An arginine projects from a helix of 4,4'-diaponeurosporenoate glycosyltransferase, an enzyme from Actinomycetes, with a histidine next to it and a glutamate a turn farther on. This patch is the target of a 68-residue minibinder. All structures and binding effects described here are inferred by computation, not observed in experiments.

Target sequence: MSDALWVIIPAYNEEAGISDTLGALAAQQDSDFTLLVVDNGSTDDTCATIVDFAERHPEMRIHVLSEPVKGTGAAADTGMRHAIGEGAELLARTDADCLPAPDWTAQVRCGFASGLRLLSGELRPRTDEGVGRAQLLVVRAAVELASFAGRYRSGNQDPSYLGPYMMTPGCNMAITAELYIEAGGFPRTRIEDVHEDRALVNAVRTITTDYGRRRTMRVYGSQRRVKAWGIVKTLQWYADHRYRPELVDIR

Starting binder: MSEFRLTRSRKIGNRRILLFRDEDGNQVIVDVIDLPDGDIKVDAISYKIDIDREELVEHFLERVREMQ

A model of the two together, with the target as the first chain:
Amino acid sequence: MSDALWVIIPAYNEEAGISDTLGALAAQQDSDFTLLVVDNGSTDDTCATIVDFAERHPEMRIHVLSEPVKGTGAAADTGMRHAIGEGAELLARTDADCLPAPDWTAQVRCGFASGLRLLSGELRPRTDEGVGRAQLLVVRAAVELASFAGRYRSGNQDPSYLGPYMMTPGCNMAITAELYIEAGGFPRTRIEDVHEDRALVNAVRTITTDYGRRRTMRVYGSQRRVKAWGIVKTLQWYADHRYRPELVDIR
Amino acid sequence: MSEFRLTRSRKIGNRRILLFRDEDGNQVIVDVIDLPDGDIKVDAISYKIDIDREELVEHFLERVREMQ
């Protein structure tokens, strides 16, 4: 019996894109996982779209929960804790506007089999949203530079940390149930004020060095920010995850 | 507050994750930390209930103590 893997997807107002994400999960080469979508108070057809998808895919183990406290961290935390209570041993997260690669769940399992307890995956830009390839290459290069530079930011340096900073995109990460609970989970504050993914990673760094990047664990992330904001503002957002002007439907 | 029944329990180290469900399908996740002196600390998350979080925590703290 393989360890129980649960895939957690926080979702807020993703009616237009969530079917593609769910479809990518239905198409996984390793289908031995349970999918849990956590609706964060959607006001559009997001929930109806998920229900319709689950009805069309009776072969999949799909659950839906609500989290009334607004914030990606709160929604993800509710999903993680529910899954753990139901017996999950391994947890992976992507977001409702992302496309996991066809071997994503298999790569998650390979990462844990290598002895790591927290995995940071590769985030690649989606190419199906009308953003030019040159713009996408610039964004990808800048994300890699920001990831490298983040190792030297003062907020990511502290004697209590057992190992180096690792940028972990919240939309492509995996963690064991035991480590998630030990680290205290994603903070449940409002989305605007907290980088929930950085907070979790830095908590893990006080506990263990058994974390690492797995570049073969790939998710293709939405580029709606590039389309809506342009390159400069999108790069600023990736570089420091600071508050951005009202992008209501972009995560 | 509705009557909640324990439906799942899982222990990880000094923590327990408890899932409670009422007859209407509302769910509460209760996170219990077992302290060295035999005391406990709880937090509680409601999926659908519009209940003050402090009130929810107090209720499930008492409920968990009674179960011990």

The binder lays four strands across the site. Its Asp31 pairs with the target's Arg81 and its Arg8 with Glu86, while nonpolar side chains cover the surface nearby. In what follows, residues numbered below 60 are the binder's and those above are the target's. Each candidate is built on the best design so far, called the baseline.

## Candidate 1: R8V, R10L, Q27N

For the variant carrying R8V, R10L and Q27N, binding probably deteriorates, and no reliable pose emerges. Valine cannot replace Arg8's salt bridge to the target's Glu86, and leucine's side chain cannot reproduce Arg10's hydrogen bonds to the backbone of Ile84, Gly87 and Ala88. Gln27 only grazed His82, so the arginines are the likelier explanation.

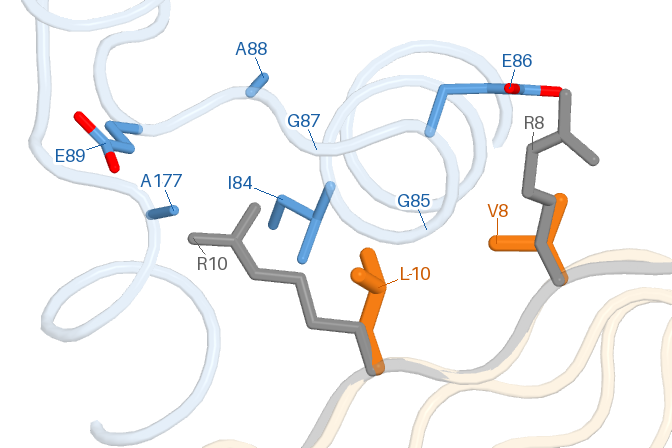
R10L and R8V overlaid on the baseline pose near Ile84, Glu86 and Gly87, with old side chains gray, new ones orange and target residues blue. Dashes in these pictures mark polar contacts in a single prediction; the text follows the consensus of the predictions, so the two can differ.

## Candidate 2: D31N

Introducing D31N decreases predicted affinity and leaves the binder's placement uncertain. Asp31, on the third strand, forms a salt bridge with the target's Arg81. Asparagine has nearly the same shape but is neutral, which suggests that the charge matters.

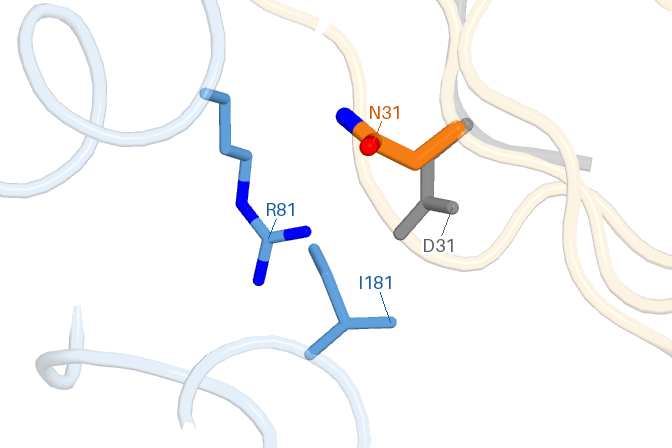
D31N overlaid on the baseline pose beside Arg81 and Ile181.

## Candidate 3: R15H, D43S, R53P

Relative to the baseline, R15H, D43S and R53P together strengthen the modelled association. Arg15 rested on the target's Ile181 but brought positive charge close to Arg81. Histidine, usually neutral, keeps the packing and plausibly relieves the repulsion. Positions 43 and 53 make no lasting contact before or after, though they may contribute indirectly.

Elsewhere, Ile12 gains Ile181, Ile17 loses Gly85, and Arg10 drops its hydrogen bond to Gly87. All three mutations enter the baseline.

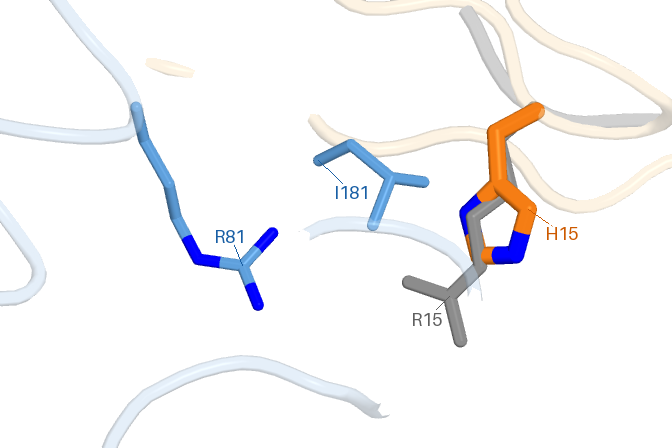
R15H beside the target's Arg81 and Ile181.

## Candidate 4: I12R, L19F, I29T

With I12R, L19F and I29T, affinity will probably fall sharply, and the model finds no dependable pose. Ile12 lay against the target's Ala177, Glu178 and Ile181, Leu19 against Gly85 and Glu86, and Ile29 against Arg81 and His82. These packing positions receive charge, bulk and polarity respectively, and their effects cannot be separated here.

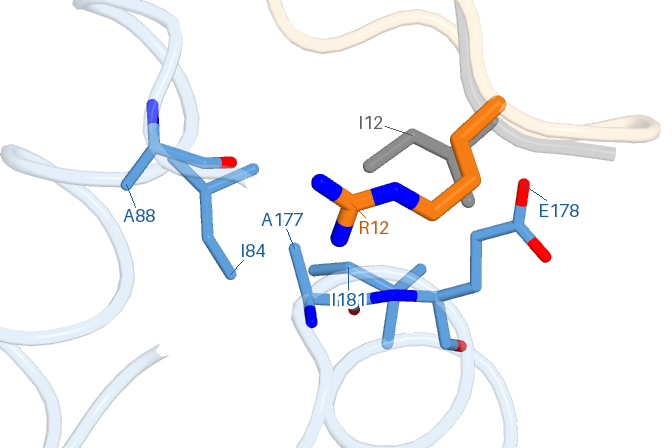
I12R overlaid on the baseline pose near Ala177, Glu178 and Ile181.

## Candidate 5: R8E

The R8E substitution greatly reduces predicted affinity, with no trustworthy pose. Arg8 both leans on the target's Glu86 and pairs with its charge. Glutamate would put two acids together, probably turning attraction into repulsion.

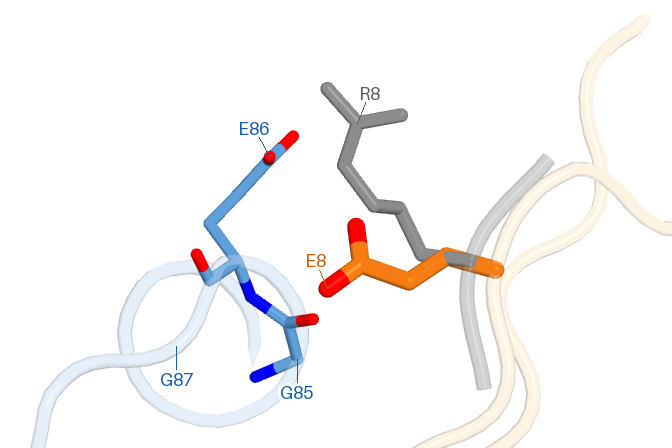
R8E overlaid on the baseline pose near Gly85, Glu86 and Gly87.

## Candidate 6: H15Y

Introduced into the binder, H15Y compromises the computed affinity. His15 sits against the target's Ile181. Tyrosine's larger ring may fit less well there, but without a settled pose the cause remains open.

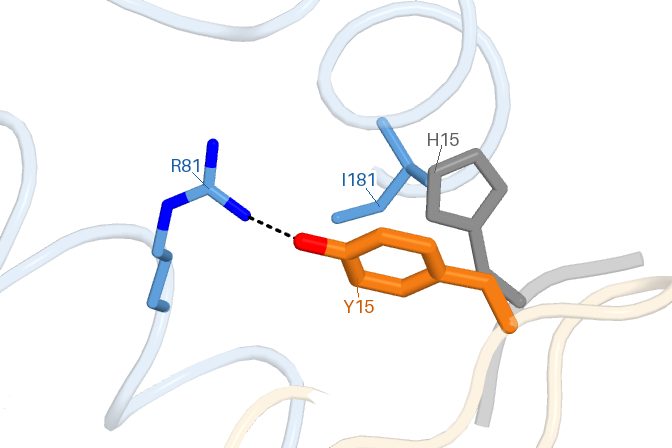
H15Y with the target's Arg81 and Ile181.

## Candidate 7: I29K

For the I29K variant, binding probably deteriorates severely, and no clear pose survives. Ile29 covers the target's Arg81 and His82. Lysine would give up that compact, branched shape and place positive charge beside the arginine, a likely source of repulsion.

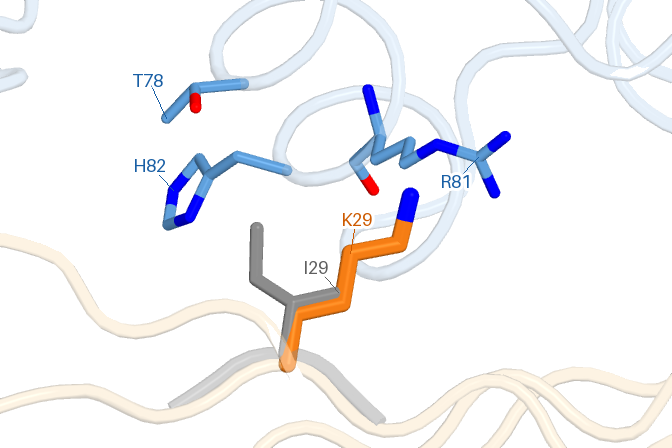
I29K overlaid on the baseline pose near Thr78, Arg81 and His82.

## Candidate 8: K48E

Introducing K48E increases predicted affinity. Lys48, in the loop after the fourth strand, had no persistent partner. Glutamate hydrogen-bonds to the backbone of the target's Ser66, and a carboxylate can accept a backbone NH as lysine's amine cannot.

The neighborhood also rearranges, which may contribute. Gln27 now hydrogen-bonds to His82 and Ser46 to Thr78, and Ala44 meets Arg81. Ile45 leaves Arg188, while Tyr47 leaves Leu65 and Thr78. K48E joins the baseline.

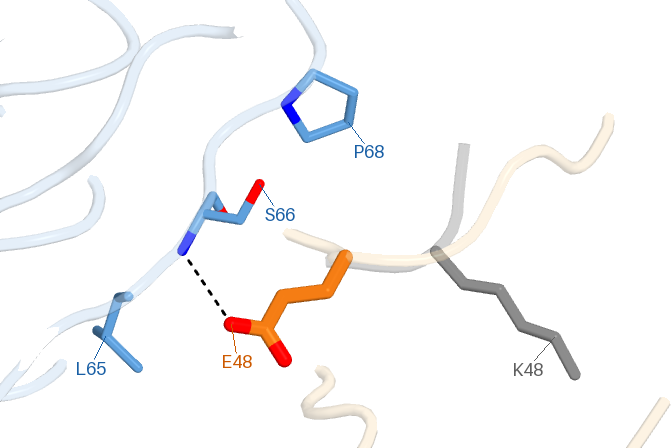
K48E near the target's Leu65, Ser66 and Pro68.

## Candidate 9: R8A, Q27A, D31A

Relative to the baseline, R8A, Q27A and D31A greatly weaken the modelled association, leaving no credible pose. The alanines remove the groups that form salt bridges to the target's Glu86 and Arg81 and a hydrogen bond to His82. These polar links probably help orient the sheet, though their individual shares are unknown.

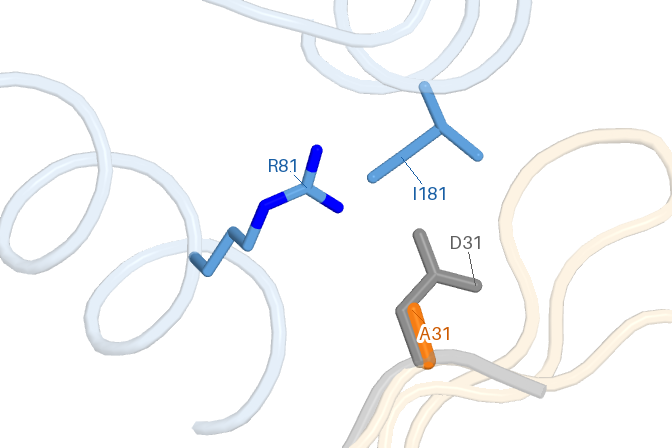
D31A overlaid on the baseline pose beside Arg81 and Ile181.

## Candidate 10: S46A

With S46A, affinity will probably decrease. Ser46 hydrogen-bonds to the target's Glu67 and Thr78, whereas alanine holds no stable contact. Ile45 and Tyr47 return to their earlier partners, and the Gln27–His82 and Ala44–Arg81 contacts disappear. In this baseline, the hydroxyl seems to support the arrangement that came with Glu48.

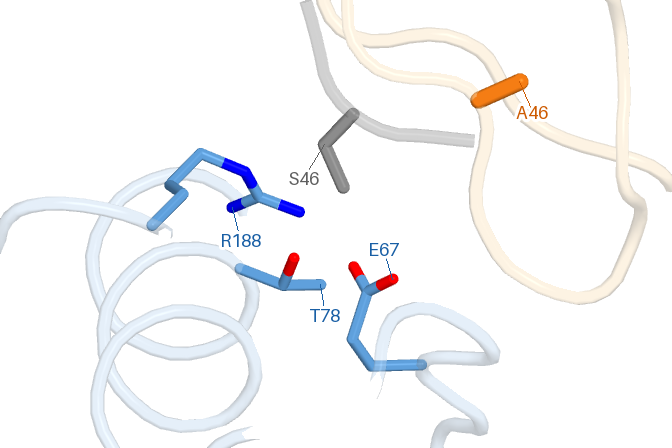
S46A near the target's Glu67, Thr78 and Arg188.

## Candidate 11: R8I, L19K, E48Q

The R8I, L19K and E48Q substitutions sharply reduce predicted affinity. Ile8 touches the target's Gly85 and Glu86, and Lys19 takes over the salt bridge to Glu86, giving up leucine's packing on His82, Gly85 and Glu86. Gln48 loses the bond to Ser66.

The binder shifts, gaining some packing through Ile17 and Tyr47 but losing contacts at Arg10, Gln27 and Ala44. A replacement salt bridge apparently cannot offset these combined changes.

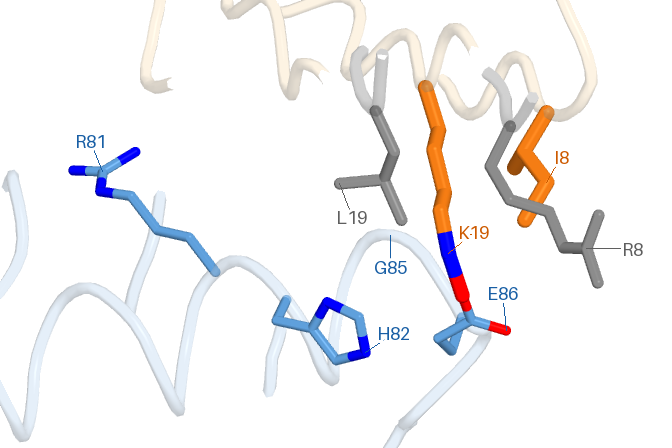
L19K and R8I near the target's His82, Gly85 and Glu86.

## Candidate 12: R8N, R10K, D31A

Introduced together, R8N, R10K and D31A badly compromise the computed affinity, and the pose is unresolved. Neither salt bridge can form. Lysine keeps the charge at position 10 but lacks the broad guanidinium group suited to bonding with the target's backbone at Ile84 and Ala88. Its own cost is hidden among the other losses.

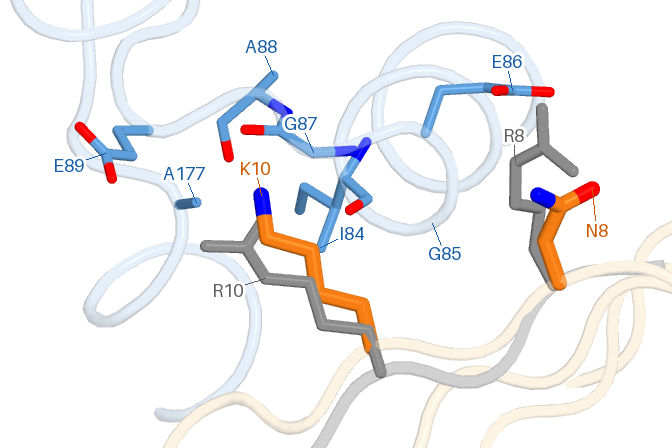
R10K and R8N overlaid on the baseline pose near Ile84, Glu86 and Ala88.

## Candidate 13: H15L

For the H15L variant, binding probably deteriorates greatly, with no reliable placement. Leucine looks like a natural partner for the target's Ile181, so His15's contact does not explain this result. The position may prefer a polar side chain of a particular shape.

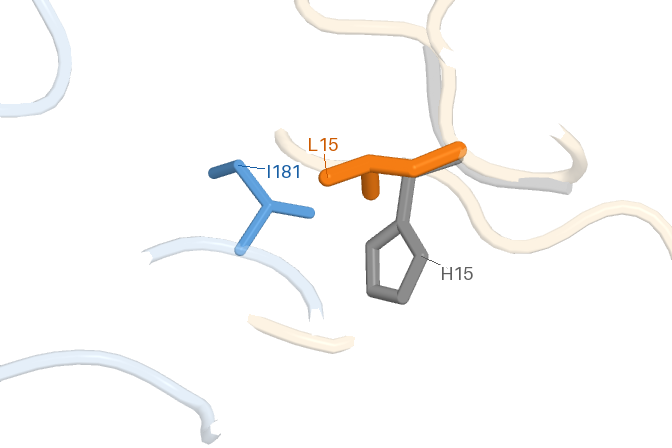
H15L overlaid on the baseline pose beside Ile181.

## Candidate 14: R8H, R10L, H15V

Introducing R8H, R10L and H15V strongly decreases predicted affinity and yields no convincing pose. Histidine is shorter than arginine and mostly uncharged, making it a poor partner for the target's Glu86. Leucine forfeits Arg10's backbone hydrogen bonds, and valine replaces the ring against Ile181. Any of these could contribute.

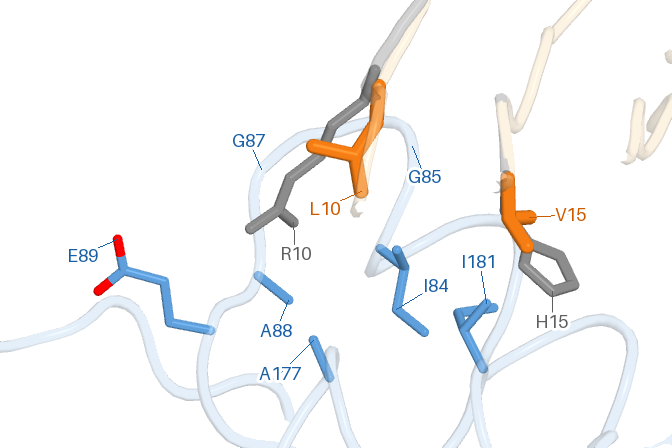
R10L and H15V overlaid on the baseline pose near Ile84, Ala88 and Ile181.

## Candidate 15: D31E

Relative to the baseline, D31E greatly weakens the modelled association, and the pose becomes uncertain. Glutamate keeps the charge that pairs with the target's Arg81 but adds a methylene group. Taken with D31N, this suggests that the salt bridge needs both aspartate's charge and its short reach.

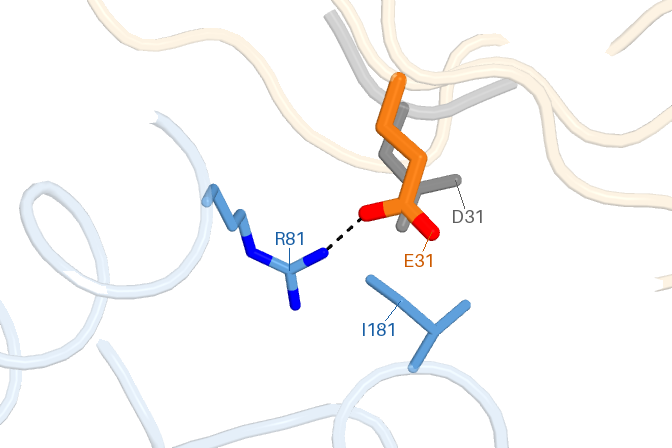
D31E with the target's Arg81 and Ile181.

## Candidate 16: R8E, R10A, E48Q

With R8E, R10A and E48Q, affinity will probably drop steeply, and no firm pose is found. The charge reversal opposite the target's Glu86 was already costly alone. Alanine also removes the side chain that reached Ile84, Gly87 and Ala88, and glutamine neutralizes the residue bonded to Ser66, at a cost this candidate cannot isolate.

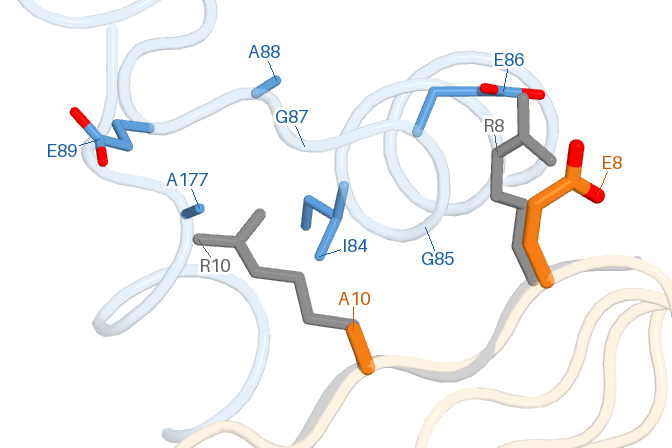
R8E and R10A overlaid on the baseline pose near Ile84, Glu86 and Ala88.

## Candidate 17: Y47S

The Y47S substitution greatly enhances predicted affinity. Tyr47, on the fourth strand, rested on the target's Pro68, while serine only brushes Ser66, Glu67 and Pro68. Glu48 gains packing against Leu65, and Ser46 loses its hydrogen bond to Thr78.

These small changes do not fully explain the gain. Removing the bulky ring may let the neighboring loop settle against the target. Y47S enters the baseline.

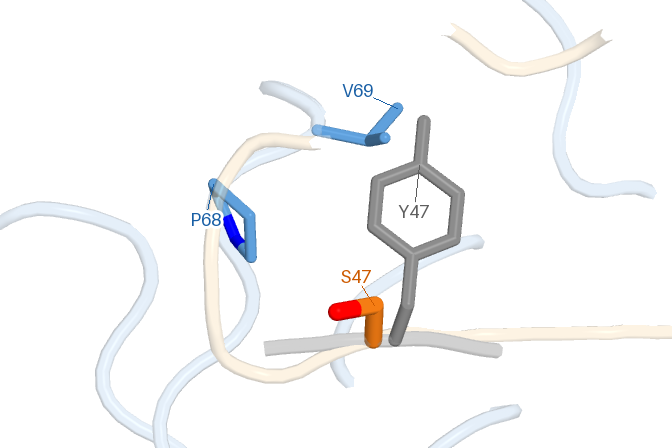
Y47S near the target's Pro68 and Val69.

## Candidate 18: I29T

Introduced alone, I29T leaves the computed affinity about the same. Threonine keeps isoleucine's contact with the target's Arg81 but loses Thr78 and His82. Ser46 now packs against Thr78, and Gln27 trades its hydrogen bond for packing on His82 and Leu65, perhaps compensating.

This tolerance points toward I12R or L19F as the trouble in candidate 4, although the baseline has since changed. Ile29 is retained.

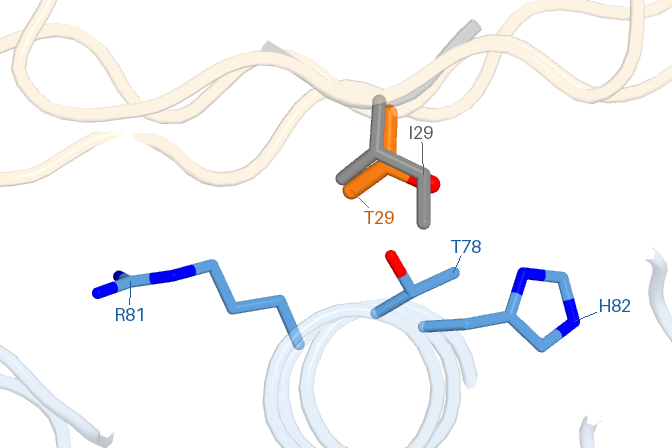
I29T near the target's Thr78, Arg81 and His82.

## What the target asks of a binder

The best design is candidate 17, which carries R15H, D43S, Y47S, K48E and R53P. It has a confidently modelled interface and is predicted to bind far better than the starting binder.

Final binder: MSEFRLTRSRKIGNHRILLFRDEDGNQVIVDVIDLPDGDIKVSAISSEIDIDPEELVEHFLERVREMQ

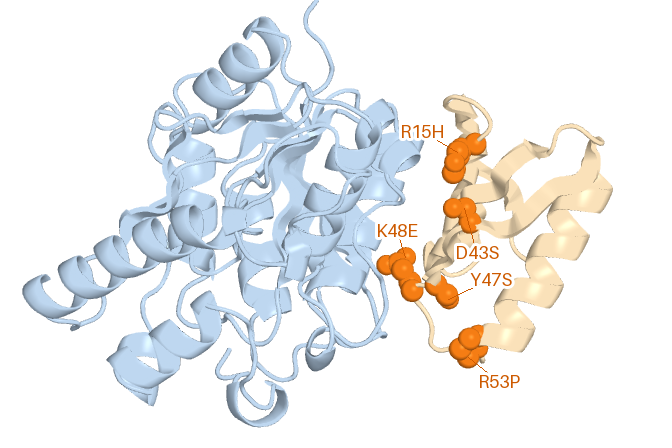
The final complex, with the target pale blue, the binder pale orange and side chains that differ from the start shown as orange spheres.

The predictions favor two salt bridges, from the binder's Arg8 to the target's Glu86 and from Asp31 to Arg81, where neither asparagine nor glutamate substitutes. Arg10's hydrogen bonds to the backbone of Ile84 and Ala88 also look worth keeping, although that position never changes alone.

Ile12, Ile17 and Leu19 supply nonpolar packing around the target's Ile181 and Gly85, and Gln27 hydrogen-bonds to His82. Position 29 suits a compact, uncharged residue such as isoleucine or threonine, and position 15 favors histidine over tyrosine or leucine. Near the target's Leu65 to Pro68, the models prefer serines at positions 46 and 47 and glutamate at 48.

They disfavor positive charge beside the target's Arg81, negative charge opposite Glu86, and a bulky ring at binder position 47.